How does a small protein grip a surface where positive charge, negative charge and oily side chains sit side by side? That is the problem at this site on CoA pyrophosphatase from a Halobacteriales archaeon.

Target: MDTEKISRAVPKGLGVKGNSRAAVVVPLILGEKKEEILFTKRTDWLDEHPGQMSFPGGRYEQKDKILKRTAIREAGEEIGIQAHEIEFIGQLNECETITKYTITPFVARIPDREYDRNEEEVAEIVRYPIEALIAGDCFEWKEHTNGKETILLPYFYIEEDTIWGATARILVQLLEITTEWKY

Starting minibinder: MSRKEKIKKSIEFLEKLKDKENIELYMEVFAEEFGVDLSDVLGGSYSLTLEETLENARKFIKILKSKLQ

In silico complex, binder last:
């Protein structure tokens, strides 16, 4: 993948006033013959979407001052990554969730090591090769209708996991910018 | 990882950064983590050039190194 395209990109903000803010790290493990992306699976069994695939991250708090610090803090809390291990490459376009959050996704290089999940928040840390996400028939656009319009939402099905929602929308941006992947 | 090893890795990481914004970000992050008062490193309220930021980073790194003894 060509990550220099991210560092040169000019990301689009949503400008949605009143939304709460969140930030995620889109974590890339880039080795000699390894290009992987890391996800977390949620532990919240009361959530309507148990095991939902997400990037490490969370809600902005005033003490963070800026969203990159939110991303660093939340990634550290969730997967035990150290601040000096998060090498930011650039930012992707912001996404709005149905819960009225605006998510700012920061792409970063992280070390190829085993991470220590916070068992209270994260059920599992999952890593997938970028090659598997672009080479397989794991992707589809699904139609969703609210009675007035039909919209297309991206879904990735890989092994036993489903990547959807904001995570899938962010993943589409990453793959489209950095690879020859076409949806 | 020990506190001294974290400081050493943080110095190595900060030394690799070449852009003003990341240098400033991580000086703040590491200062909070390791208990350094940035007023001893940073200049006034004016916007700094990259070269001035690199000079401040060198001063900050020197402070971090003193904690390894």

All structures and changes in binding here are computed, and none is measured.

The target offers K68, R69 and I72 in helix, A83, H84 and I86 in a loop, and E87 and F88 in a strand. The binder meets them with its first and second helices. Every substitution is in the binder, and each candidate is built on the incumbent, the best design so far.

Q: We can only afford candidates that improve binding. Does S10Q+N22Q+Y26F qualify?

A: It doesn't; predicted binding goes down. In helix 2, Y26 lay against the target's I72, A83 and F88 and hydrogen-bonded to the I86 backbone, while S10 and N22 only grazed the target. The candidate has no reliable placement. Losing the tyrosine hydroxyl is a plausible cause, though the substitutions cannot be separated.

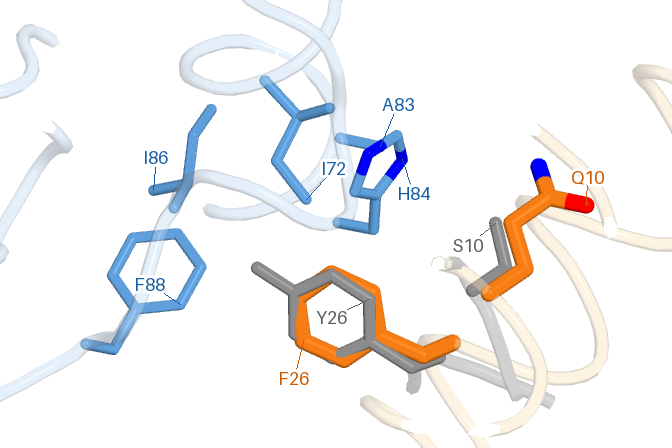
Y26F and S10Q near target I72, A83, H84, I86 and F88, with old side chains gray, new ones orange and target residues blue. Throughout, dashed lines are the polar contacts of just the one model drawn; the text counts only contacts that most of the models share.

Q: Can Y26M out-bind the incumbent?

A: No, it is predicted to fall short, with its position on the target uncertain. Methionine keeps an oily side chain but cannot donate a hydrogen bond to the target's I86 backbone. Hydrophobic bulk alone seems insufficient here.

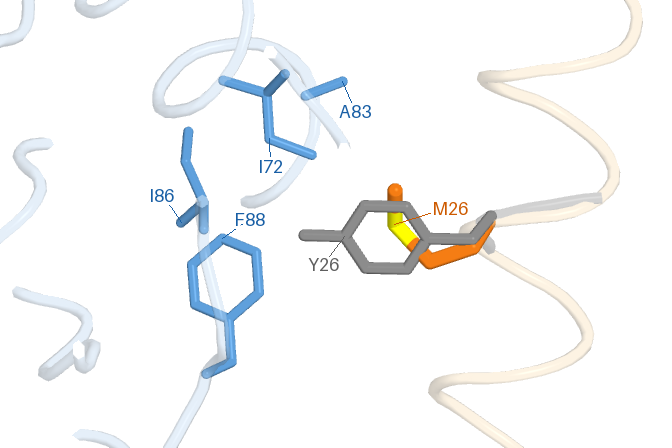
Y26M beside target I72, A83, I86 and F88.

Q: With F30Y, does the binder become less sticky toward the target?

A: Yes, it is predicted to be far less sticky. F30, in helix 2, rested on the target's H84, and with tyrosine no dependable complex emerges. The added hydroxyl may lack room or a polar partner.

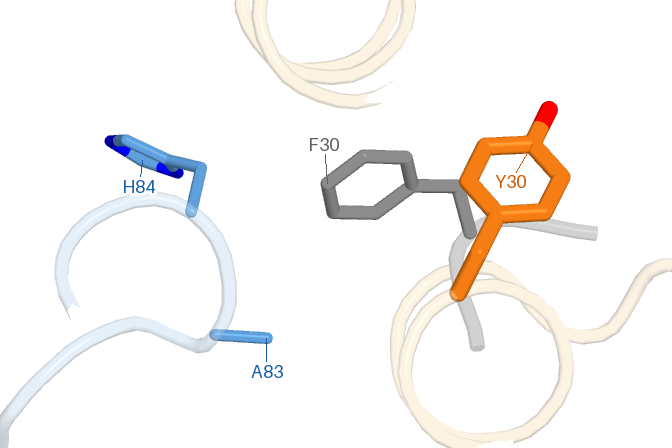
F30Y, laid onto the earlier pose, near target A83 and H84.

Q: Does K16I+L25Y+E32K earn a place in our budget?

A: It doesn't; predicted binding drops sharply, leaving no trustworthy pose. K16 brushed the target's E87, L25 lay against K68 and R69, and E32 formed a salt bridge with R69. Lysine facing arginine should repel, and tyrosine may crowd the leucine's space, but neither effect is isolated.

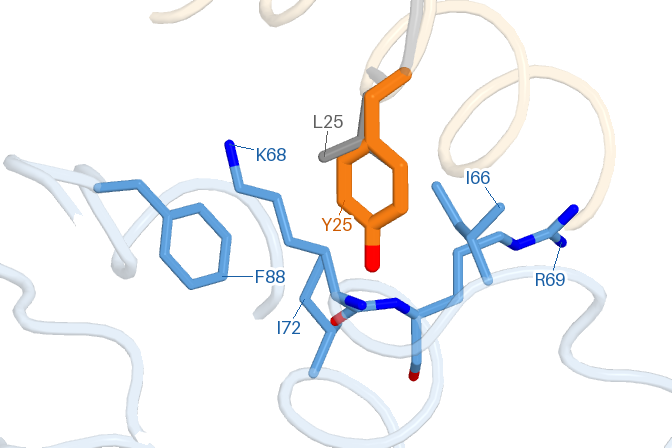
L25Y, laid onto the earlier pose, near target K68, R69, I72 and F88.

Q: Can E32D bind more tightly than the incumbent?

A: Yes, the prediction says it can. Aspartate keeps the salt bridge from helix 2 to the target's R69. The pairing is unchanged, so the gain is unexplained, although a shorter side chain may lose less freedom on binding. E32D is carried forward.

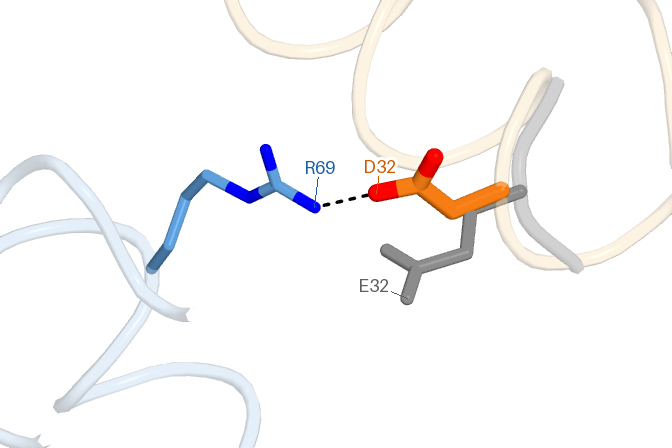
E32D beside target R69.

Q: Does S10A make the binder less sticky?

A: Yes, its modelled grip weakens. Serine and alanine at this helix 1 position both just skim the target's H84. The hydroxyl is gone, but the contacts do not show why that matters.

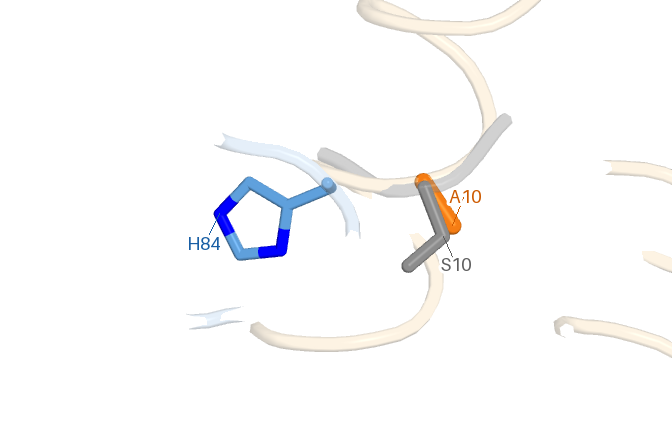
S10A near target H84.

Q: If we pay only for improvements, does L25Y+V29E+F30Y qualify?

A: It doesn't; predicted binding falls steeply, and the binder cannot be placed with confidence. These nonpolar helix 2 residues all touched the target: L25 at K68, R69 and F88, V29 at R69, and F30 at H84. F30Y was already damaging alone, so we learn little about the other substitutions.

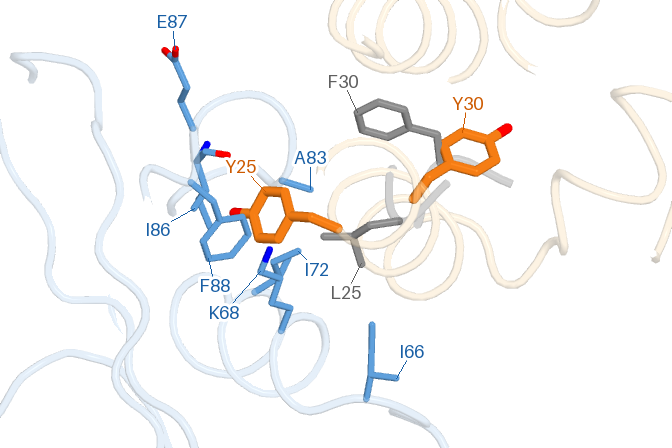
L25Y and F30Y, laid onto the earlier pose, near target K68, I72, A83 and F88.

Q: Can Y26H out-bind the incumbent?

A: Yes, by a wide predicted margin. Histidine gives up tyrosine's packing against the target's I72 and F88, but hydrogen-bonds to the backbone of A83 as well as I86. Elsewhere, binder N22 gains a hydrogen bond to the F88 backbone and L17 settles against E87, although D19 comes close to that same acid.

A smaller polar ring may let the helix seat more snugly. Since phenylalanine and methionine cannot donate such bonds, the results together suggest that this position rewards hydrogen bonding over bulk. Y26H joins the incumbent.

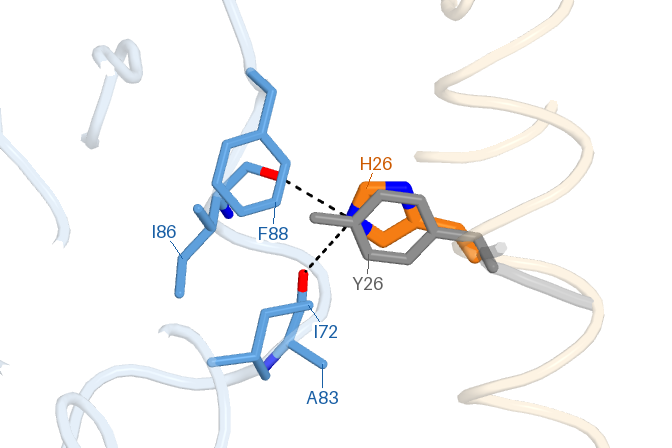
Y26H beside target I72, A83, I86 and F88.

Q: With L25D, does the binder lose stickiness?

A: Yes, a great deal by prediction, and no credible pose remains. L25 lay against the target's K68 and F88. An acid near lysine sounds attractive, but leucine probably serves to cover the lysine's hydrocarbon stem and the aromatic ring, which aspartate does poorly.

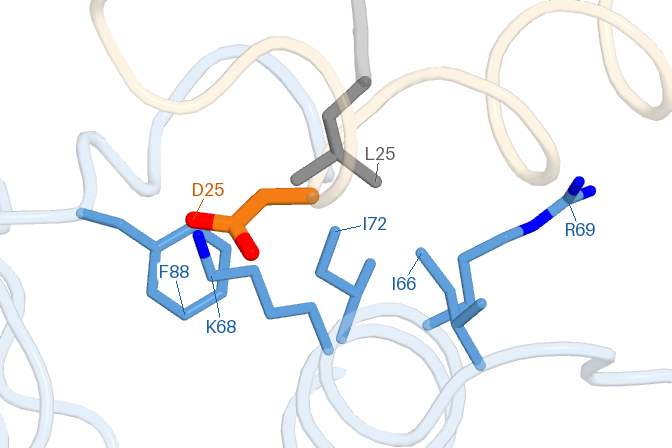
L25D, laid onto the earlier pose, near target K68, R69, I72 and F88.

Q: Is S10D+L17Y+L25K worth funding?

A: It isn't; predicted binding is much weaker, with the placement unresolved. S10 skimmed the target's H84, loop residue L17 touched E87, and L25 covered K68 and F88. Lysine at 25 would bring like charge toward K68, though any of these substitutions could contribute.

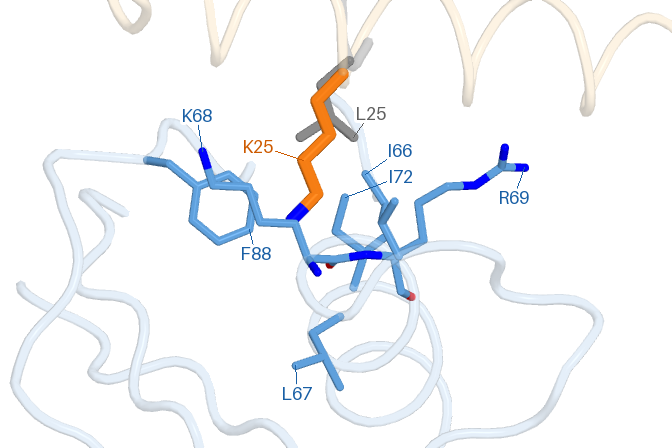
L25K, laid onto the earlier pose, near target K68, R69, I72 and F88.

Q: Can N22K+L25P+E28K beat the incumbent?

A: No, it is predicted to fall far short, without a dependable pose. It replaces N22, which bonded to the target's F88 backbone, L25, which covered K68 and F88, and E28, now only grazing R69. Proline may disrupt helix 2, and the lysines add positive charge near a positive patch. We cannot apportion the loss.

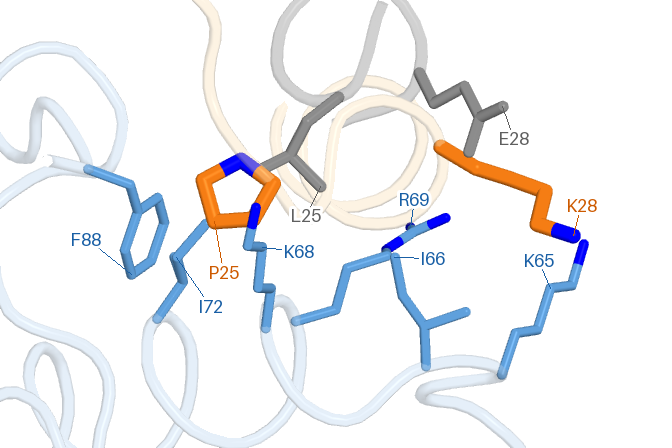
L25P and E28K, laid onto the earlier pose, near target K68, R69 and F88.

Q: Does K9A+K16R+L54I leave the binder less sticky?

A: No, it is predicted to become stickier. In helix 1, alanine at 9 touches the target's H84 as lysine did, and binder M1 now reaches H84 too. Position 16, and position 54 in helix 3, make no lasting target contact before or after. Trimming the lysine may make room for M1, but the credit belongs to the set, which is carried forward whole.

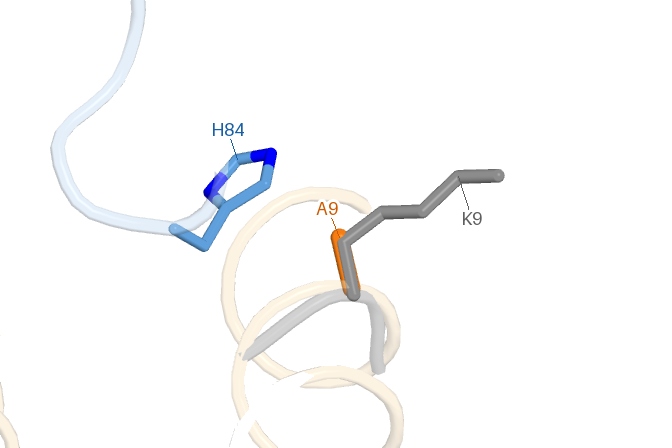
K9A beside target H84.

Q: Does R3E qualify for our budget?

A: It doesn't; predicted binding is essentially flat. Neither side chain at this helix 1 position holds on to the target, which probably explains why reversing the charge matters so little.

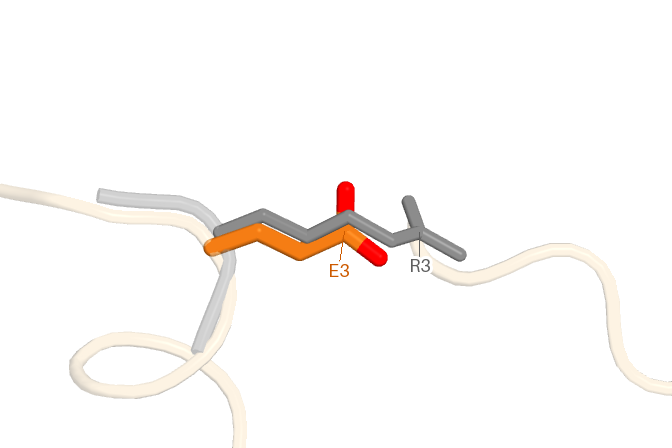
R3E, with no target residue near enough to draw.

Q: Can K8R outdo the incumbent?

A: No, it roughly ties in the prediction. The substitution keeps a positive charge in helix 1, and neither residue engages the target steadily.

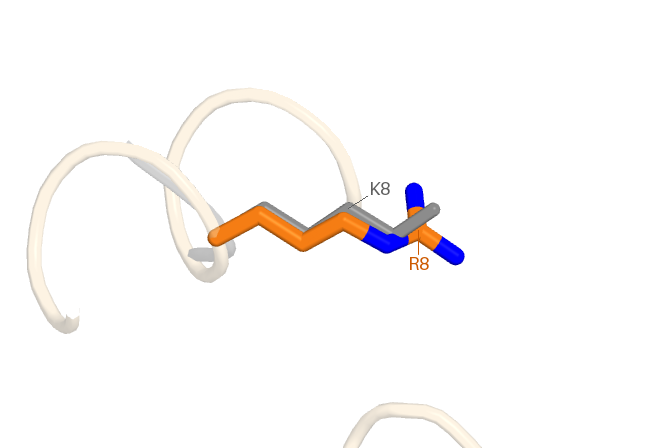
K8R, with no target residue close enough to show.

Q: With S2T+E21D+S39E, is the binder less sticky?

A: No, it is predicted to be about equally sticky, so the incumbent stays. Loop positions 2 and 39 have no persistent target contact either way. Shortening E21 in helix 2 loses a glancing touch on the target's K68, apparently at little cost.

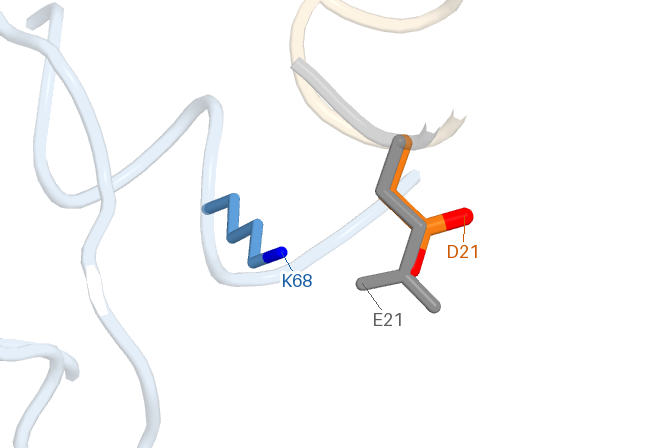
E21D near target K68.

Q: Should we spend on F13A+R16Y+F30L?

A: No; predicted binding goes far down, and the complex is no longer well defined. F13 spanned the target's H84, I86 and E87 from helix 1, F30 covered A83 and H84, and R16 had no stable contact. Removing both rings probably strips the cover from the target loop, though neither loss is tested alone.

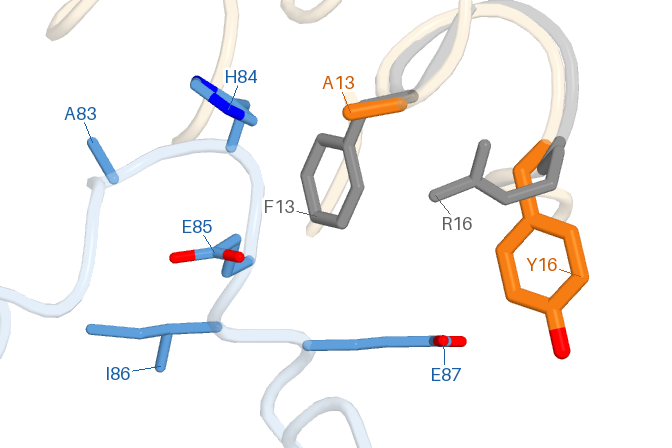
F13A and R16Y, laid onto the earlier pose, near target H84, I86 and E87.

Q: Can G44P out-bind the incumbent?

A: No, it trails badly in the prediction. Neither glycine nor proline in this loop contacts the target steadily, yet the binder shifts its pose. Glycine permits backbone angles that proline forbids, so the effect may travel through the binder's fold.

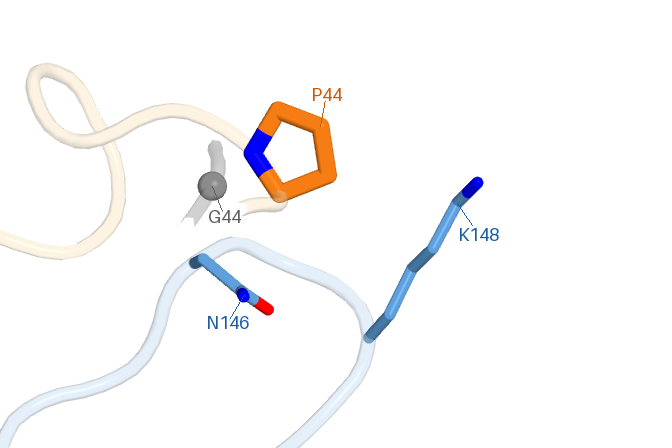
G44P, with the old binder laid onto the new pose, near target N146 and K148.

Q: Does S10Q+F13M+F30Y make the binder less sticky?

A: Yes, much less by prediction, with no convincing placement. S10, F13 and F30 all bordered the target's H84. Flexible methionine may poorly replace the flat ring of F13, but F30Y could account for the loss by itself.

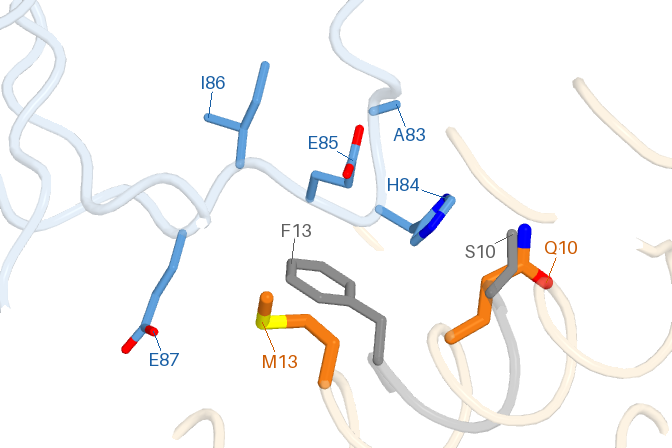
F13M and S10Q, laid onto the earlier pose, near target H84, I86 and E87.

The best design overall carries K9A+K16R+Y26H+E32D+L54I. It is predicted to bind far better than the start, with a confidently modelled interface.

Final sequence: MSRKEKIKASIEFLERLKDKENIELHMEVFADEFGVDLSDVLGGSYSLTLEETIENARKFIKILKSKLQ

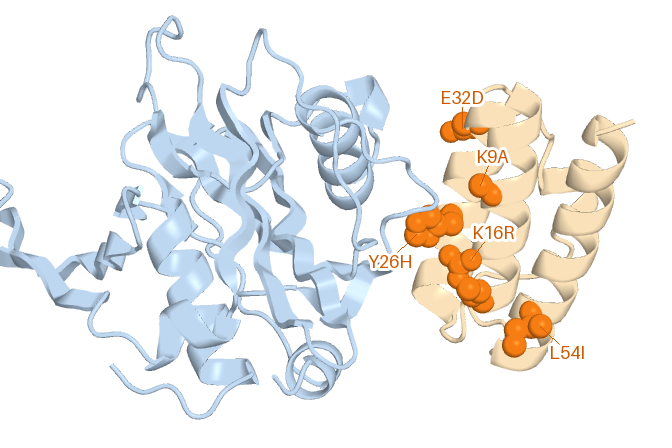
The whole final complex, with the target pale blue, the binder pale orange and side chains that differ from the start as orange spheres.

So what does this target want? The predictions favor a compact hydrogen-bonding ring at binder position 26, where histidine meets the backbone of target A83 and I86, supported by N22 at the F88 backbone. They favor a short acid at 32 facing target R69, and leucine at 25 across K68, R69 and F88. Around target H84 they favor phenylalanine at 30, serine over alanine at 10 and, on evidence from combined substitutions only, phenylalanine at 13 and alanine at 9. Binder M1, L17 and V29 complete the modelled packing.

They disfavor a purely oily side chain at 26, an acid at 25, a hydroxyl on the ring at 30 and proline at 44. Lysines facing the target's K68 and R69 also look risky, though they never appear alone. Substitutions at binder positions 2, 3, 8, 21 and 39 bring little predicted change.